Client: The target is a DUF2087 domain-containing protein from Actinomycetota: MTEQIDQFFNPDGTLISIPVKSAKKIAVLLHIARDLSPTAKYPEKELNAIIAKYHDDTAAIRRHMIEYGILERDSESVYWVSVNS

The starting antibody Fv, numbered sequentially along each chain, is: VH: QVQLQQSGPRLVRPSQTLSLTCAISGDSITRKFTFWSWIRQSPSRGLEWLGRTLVAGRGVNDYAVSVKSRITVNPDTSRNQFTLQLNSVTPEDTALYYCAREAYTLEGPYFGYFDYWGQGTLVTVSS VL: QSALTQPASVSGSPGQSITISCTGTSSDIGKYNAVNWYQQHPDKAPKVLLYEVSKRASGVSSRFSGSKSGNTASLTISGLQAEDQADYHCSSLGPDDDWVFGGGTKLTVL

A model of the two together, with the target as the first chain:
């Protein structure tokens, strides 16, 4: 169990709230993104199902992940984890 | 191997702008999950984080509260480098200035740490 | 003036263990598991030893270990060696998304 970010989550594993400050927000978003395979592509519906385990506002989480470069997407709303090289 | 090479003037007059450059080799300034930071060190205050830039995604800049009104960190993707500009300097800004890479991964660290540092540039602010 | 308090100096003999403390507040060390430790030899840039309180950076000896209790983090160096003589800096994430540092501790190996 990763305790480094537990303070941002309820005991059931859901996110208490989306942090405002970038360092805390990135930590939370990276934690959620751990459920994603770095080699897979996710249609929006499948991505929402994964995110919904953590937070009801899946669109906000997707938007933040795009904004911070954690995810990329194409014009057909298919998402994938950004990877280095 | 990643290397950070600093350049810039070593003497700056009070009220002027301190400008330093950090050139990156062995890595890209656009590296995902990576902030590029400036940190300074003085005998009286020790290490002091100043600010950082994230180029990937839509871009993010974060600045320390103590210098937020005077600082700008600018990436230059075409030259694979980033700069520090600190306006209106006083003798209290005299320090050894470092640039550093602040790295994250999906496996951790989630909060980051400075894994590569430049060689340091001693900047003196005096008349 | 540093946000985190470290002892100015500590000393130990080869083969001994020493511990360096880093004390903050409930708004930094007490709130986040984001304590990092850096080693700095004279005229060199700092080098990361530990991150997220207790995790060792790549290539760092298991002689270096870290922990935290309440608002105080600790770096322990076991089996002290001459090359461990250096300055040691702690850092933590602060409430304003600033990295805050301790004042540094000079370790002397006698």

Consultant: Every structure and outcome here comes from comparing computed models, and none is measured.

Client: The first design is VH Y110W with VL N33S+E52S+P95Q. VH Tyr110 contacts target Ala27, Leu30 and Arg34, while VL Asn33 and Glu52 touch target Gln4. Could this give a tighter hold?

Consultant: No, the predicted hold is looser, so the start remains the baseline. VH Trp110 reaches target Gln4 and Ile5 but gives up Leu30 and a hydrogen bond to Arg34, and VL Ser52 loses contact. Either loss may contribute.

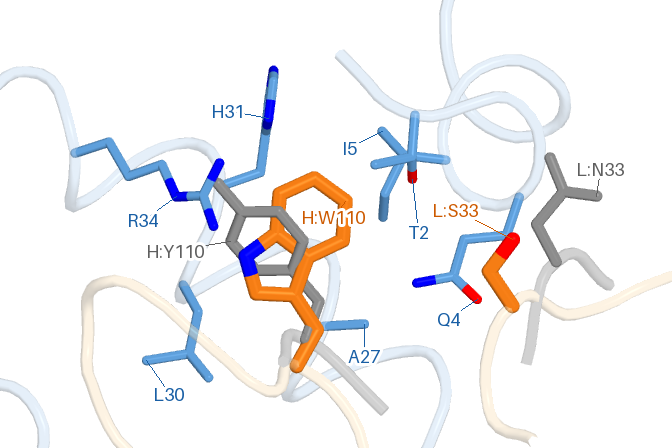
VH Y110W and VL N33S near target Gln4, Ala27 and Arg34, with old side chains gray, new ones orange and target residues blue. The close-ups each come from a single predicted structure, whose polar contacts are dashed; a bond that most other predictions lack is treated as absent in the text.

Client: Next is VH F33Y+R58K with VL K31T. VH Phe33 rests on target Leu30 and Ile70, VH Arg58 grazes Glu67, and VL Lys31's backbone bonds to Gln7. Does this weaken the interaction?

Consultant: No, the modelled interaction tightens, making this the baseline. VH Tyr33 keeps the ring contacts and hydrogen-bonds to target Ser82's backbone, while VH Lys58 pairs backbones with target Glu67. Adding bonds without sacrificing packing probably helps.

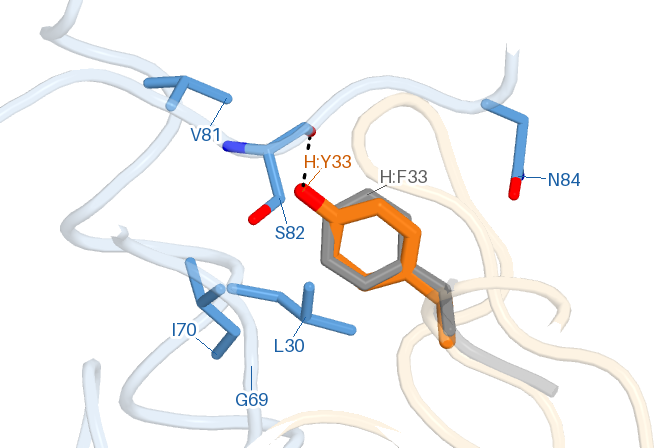
VH F33Y beside target Leu30, Ile70 and Ser82.

Client: Does VH R31F+L54R with VL T31V+D97S improve on that baseline? VH Arg31 touches target Asn84, VH Leu54 touches Tyr68, and VL Asp97 forms a salt bridge with target Lys24.

Consultant: No, predicted binding declines sharply. VH Arg54 gains hydrogen bonds to the target backbone, but VL Ser97 makes no lasting contact. Removing a negative charge beside target Lys21 and Lys24 is a plausible cause.

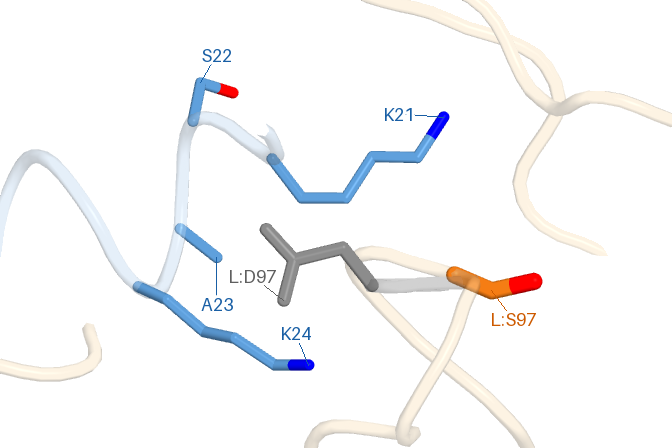
VL D97S beside target Lys21, Ala23 and Lys24.

Client: VH Arg31 meets target Asn84, VH Glu107 grazes Arg34, and VH Tyr110 packs broadly, hydrogen-bonding to target His31 and Arg34. After VH R31H+E107S+Y110L, does binding go down?

Consultant: Yes, it is predicted to go far down. VH Leu110 touches only target Phe8, VH His31 loses contact, and VH Lys32 loses its salt bridge to target Glu72. Leucine probably cannot replace tyrosine's reach and hydroxyl.

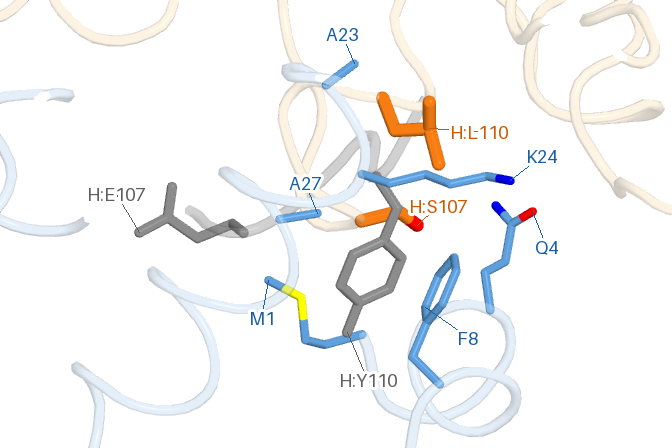
VH Y110L+E107S near target Met1, Phe8 and Ala27, with the old binder laid onto the new pose.

Client: Evaluate VH R31G+F111L with VL N33E against the baseline. VH Arg31 touches target Asn84, VH Phe111 lies against Gln4, Ile5 and Ala27, and VL Asn33 against Gln4.

Consultant: It probably underperforms by a wide margin. VH Leu111 contacts target Phe8 instead, and VH Gly31 touches nothing steadily. Nearby, VH Lys32 and Tyr33 lose bonds to target Glu72, Asn84 and Ser82, so a loosened CDR-H1 loop may share the blame.

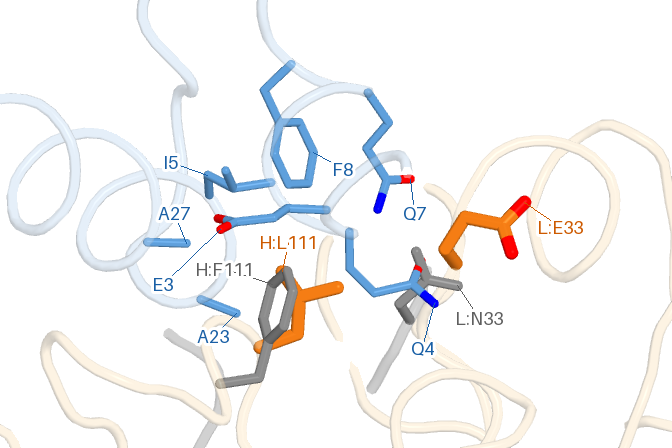
VH F111L and VL N33E near target Gln4, Ile5 and Phe8.

Client: Does VH G108P+Y110T with VL N33D compromise binding? VH Gly108 skims target Arg34, VH Tyr110 lies along the helix from Ala27 to Arg34, and VL Asn33 touches target Gln4.

Consultant: Yes, severely, in the model. VL Asp33 keeps its contact, but VH Thr110 hardly reaches target Ala27. Threonine seems too short for this surface, and proline may also constrain CDR-H3.

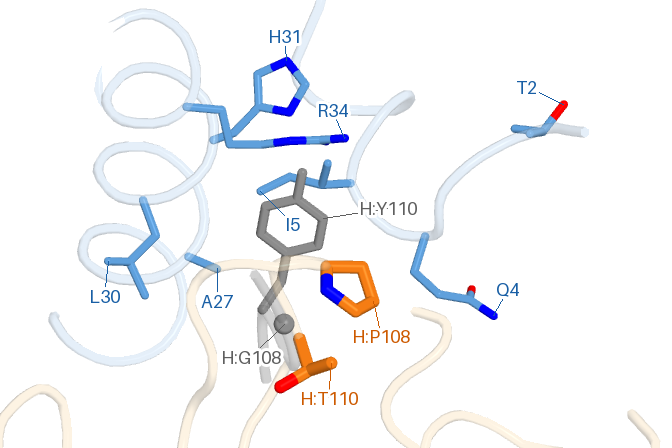
VH Y110T+G108P near target Ala27, His31 and Arg34.

Client: Consider VH K58I+A103R with VL V53N+D96E. VH Lys58 pairs backbones with target Glu67, VL Asp96 grazes target Lys21, and the other two lack steady contacts. Could the hold tighten?

Consultant: Yes, a tighter hold is predicted, and this becomes the baseline. VL Glu96 forms a salt bridge with target Lys21, plausibly because glutamate reaches farther than aspartate. VH Ile58 preserves the backbone bond. The bridge is the visible gain, though no substitution is isolated.

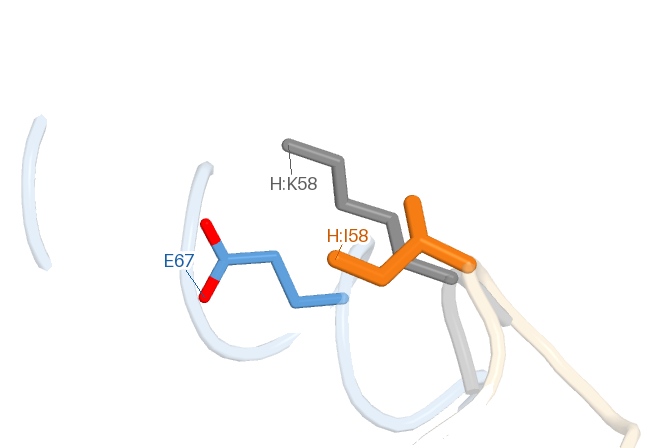
VH K58I beside target Glu67.

Client: VH Gly108 skims target Arg34, VL Thr31 bonds through its backbone to Gln7, and VL Leu93 rests on Ala23. Does VH G108N with VL T31K+L93F weaken the interaction?

Consultant: Yes, the predicted interaction is much weaker. The model cannot place the binder reliably, so there are no new contacts to explain why.

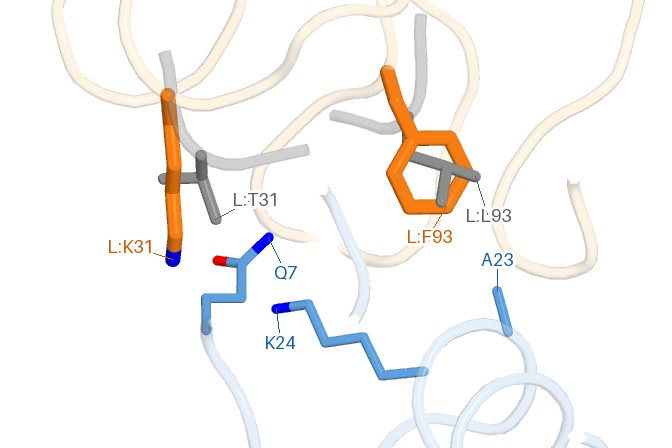
VL T31K+L93F with target Gln7, Ala23 and Lys24.

Client: Is binding improved by VH Y33F+E102T+Y110P with VL T31K? VH Tyr33 bonds to the target backbone at Ile70 and Ser82, and VH Tyr110 to target His31 and Arg34. VH Glu102 has no steady partner.

Consultant: No, computed binding declines greatly. VH Phe33 loses those backbone bonds, and VH Pro110 retains only target Ala27. Losing both hydroxyls and a broadly packed ring probably accounts for much of it.

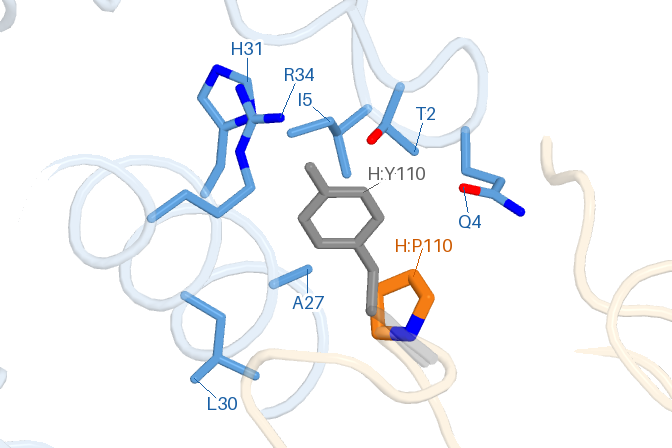
VH Y110P near target Ala27, His31 and Arg34.

Client: VH Arg31 and Gly108 only brush the target, while VH Phe111 sits against target Ile5 and Ala27. Does binding drop after VH R31S+G108N+F111L?

Consultant: No, it stays about level in the prediction, and the baseline stands. None of the new residues makes steady contact, but the pose shifts, bringing VH Tyr33 onto target Gly69 and VH Phe35 onto target Ser22. Those gains may offset the losses.

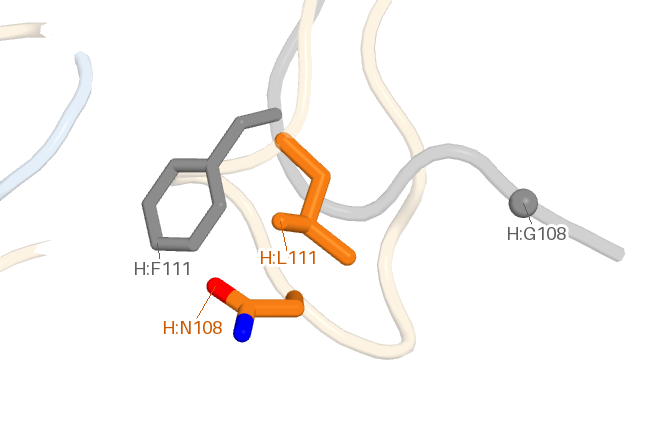
VH F111L+G108N, with the old binder laid onto the new pose and no target residue close enough to draw.

Client: How does VH F35T+R52N+G59Y compare with the baseline? VH Phe35 touches target Ile26, VH Arg52 hydrogen-bonds to Ser22, and VH Gly59 grazes Glu67.

Consultant: It probably matches the baseline and is not carried forward. All three new residues lack steady contacts, but VH Ala56, Gly57 and Phe111 pick up target Tyr68, Glu67 and Phe8, respectively. The old contacts therefore look replaceable.

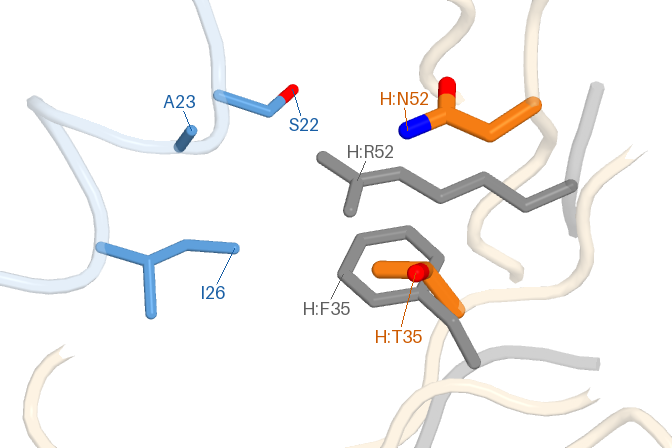
VH R52N+F35T near target Ser22, Ala23 and Ile26.

Client: Does VH G57L+I58M+T105D compromise binding? VH Gly57 skirts target Ile66 through Gly69, VH Ile58 pairs backbones with Glu67, and VH Thr105 brushes Leu30 and Arg34.

Consultant: No, expected binding is about equal, and the baseline stays. VH Met58 loses the bond, while VH Leu57 and Asp105 remain marginal. This suggests the bond to target Glu67 is dispensable.

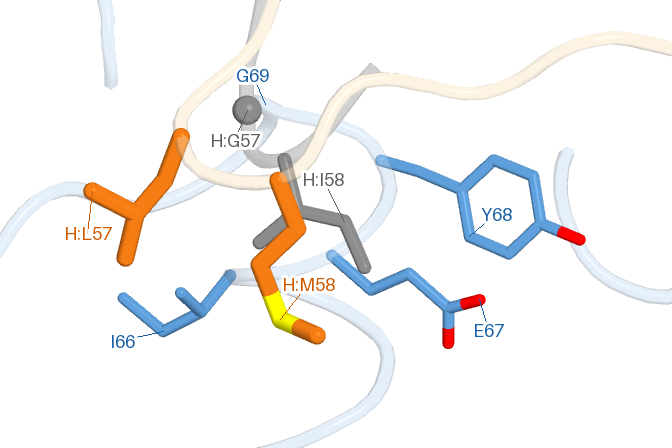
VH G57L+I58M beside target Ile66, Glu67 and Tyr68.

Client: VH Tyr110 reaches target His31 and Arg34, VH Phe111 covers Ile5 and Ala27, and VL Asp97 nestles against Lys21, Ala23 and Lys24. Could VH Y110M+F111W with VL D97G tighten the hold?

Consultant: No, the modelled hold is far looser. VH Met110 keeps target Gln4, Ile5 and Ala27 but misses Leu30, His31 and Arg34. VH Trp111 trades target Ile5 for Gln4, and VL Gly97 scarcely touches anything. Thinning two patches together is probably costly.

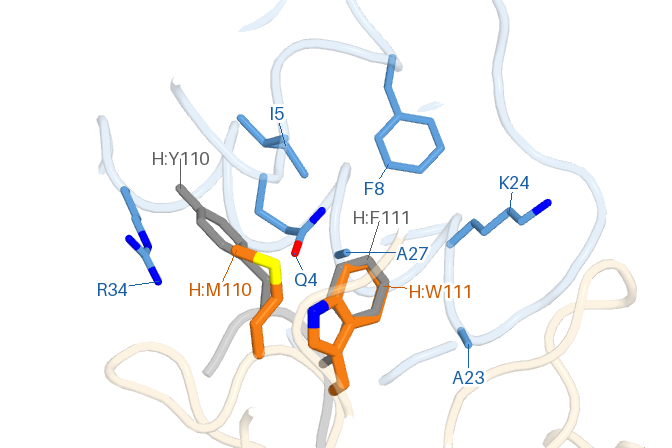
VH Y110M+F111W near target Gln4, Ile5 and Ala27.

Client: Does VH G57L+I58N+Y110M with VL T31Y weaken the interaction? VH Gly57 and Ile58 adjoin target Glu67, VH Tyr110 spans the helix out to Arg34, and VL Thr31 bonds to target Gln7.

Consultant: Yes, substantially, by prediction. VL Tyr31 adds packing on target Gln7 and Lys24, but VH Met110 again falls short, and VL Asn33 loses target Glu3 and Gln4. Since substitutions at VH 57 and 58 can be tolerated, the missing tyrosine is the likelier cause.

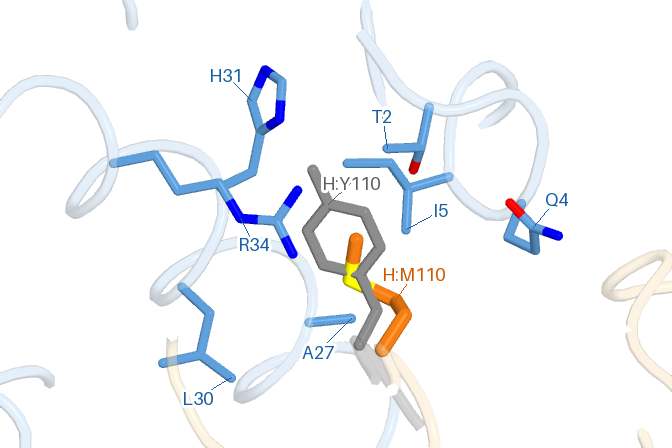
VH Y110M near target Ile5, Ala27 and Arg34.

Client: Take VH Y33K+L54E+Y110W with VL E52P. Both VH tyrosines touch target Leu30, VH Leu54 touches Tyr68, and VL Glu52 touches Gln4. Does binding improve?

Consultant: No, predicted binding declines steeply, and no dependable arrangement emerges. Putting charges against largely nonpolar partners could hurt, but there are no contacts to confirm that.

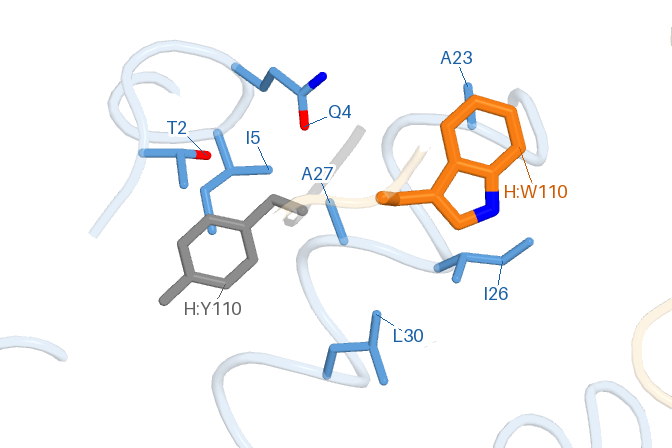
VH Y110W with target Ile5, Ala27 and Leu30.

Client: VH Arg31 grazes target Asn84, VL Thr31 bonds to Gln7, and VL Leu93 rests on Ala23. After VH R31S with VL T31K+L93F, does binding go down?

Consultant: No, predicted binding goes up, giving a new baseline. VL Phe93 covers target Ala23 and Lys24, VL Lys31 adds packing on target Gln7, and the backbones of VH Tyr110 and Phe111 bond to target Gln4. These gains apparently outweigh contacts lost by VH Phe35, Arg52 and Leu54. The same VL pair fares badly with VH G108N in place of R31S, so context seems to matter.

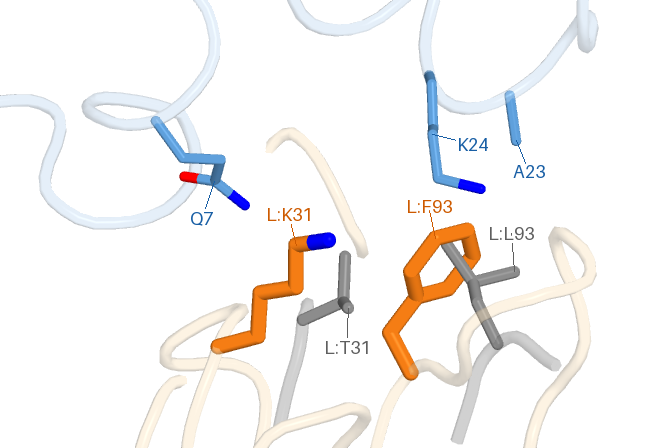
VL L93F+T31K beside target Gln7, Ala23 and Lys24.

Client: Evaluate VH K32R with VL Y32K+E52P. VH Lys32 contacts target Ser82 and Asn84, VL Tyr32 lies against Lys24, and VL Glu52 against Gln4.

Consultant: It probably falls far below the baseline, and its placement is too uncertain to read contacts from. A lysine facing target Lys24 might be repelled, and proline might distort CDR-L2, but both ideas are conjecture.

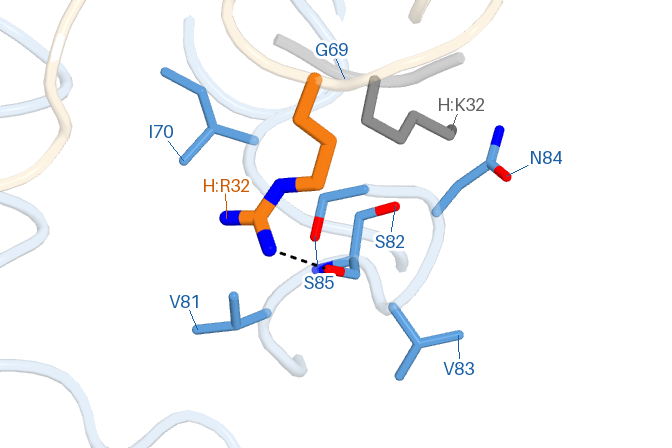
VH K32R with target Ser82, Val83 and Asn84.

Client: Which design is best overall?

Consultant: The one carrying VH R31S+F33Y+R58I+A103R and VL V53N+L93F+D96E, with VL position 31 back at its original lysine. It is predicted to bind far better than the start, with a confidently modelled interface: VH: QVQLQQSGPRLVRPSQTLSLTCAISGDSITSKYTFWSWIRQSPSRGLEWLGRTLVAGIGVNDYAVSVKSRITVNPDTSRNQFTLQLNSVTPEDTALYYCARERYTLEGPYFGYFDYWGQGTLVTVSS VL: QSALTQPASVSGSPGQSITISCTGTSSDIGKYNAVNWYQQHPDKAPKVLLYENSKRASGVSSRFSGSKSGNTASLTISGLQAEDQADYHCSSFGPEDDWVFGGGTKLTVL

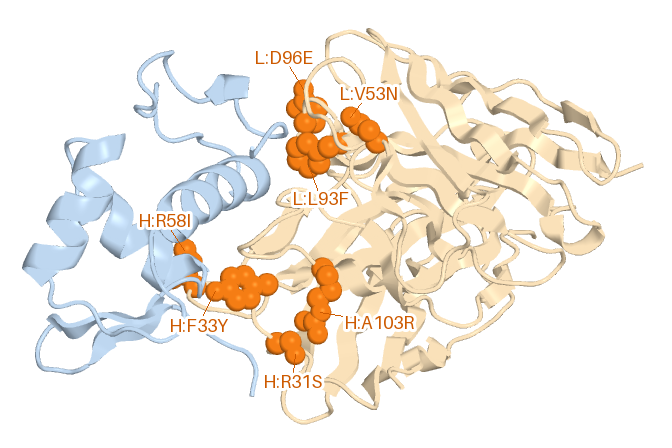
The whole final complex, with the target pale blue, the binder pale orange and side chains that differ from the start as orange spheres.

Client: What does this target want from a binder?

Consultant: The predictions favor tyrosine at VH 110, spanning target Ile5 and the helix from Ala27 to Arg34. Every design replacing it fares worse, though always alongside other substitutions. They also favor tyrosine at VH 33, with its ring on target Leu30 and Ile70 and its hydroxyl at the Ser82 backbone. VH Tyr104 and Leu106 add nonpolar packing around target Leu30.

Around target Lys21 through Lys24, the favored combination is acidic VL Glu96 and Asp97 with aromatic VL Tyr32 and Phe93. VH Phe35 and the CDR-H2 positions near target Glu67 look more forgiving.

The models argue against removing VH Tyr110 or VL Asp97, and more tentatively against proline at VL 52. They favor keeping those anchors while extending nearby contacts with a hydroxyl, a longer acid or a broader ring.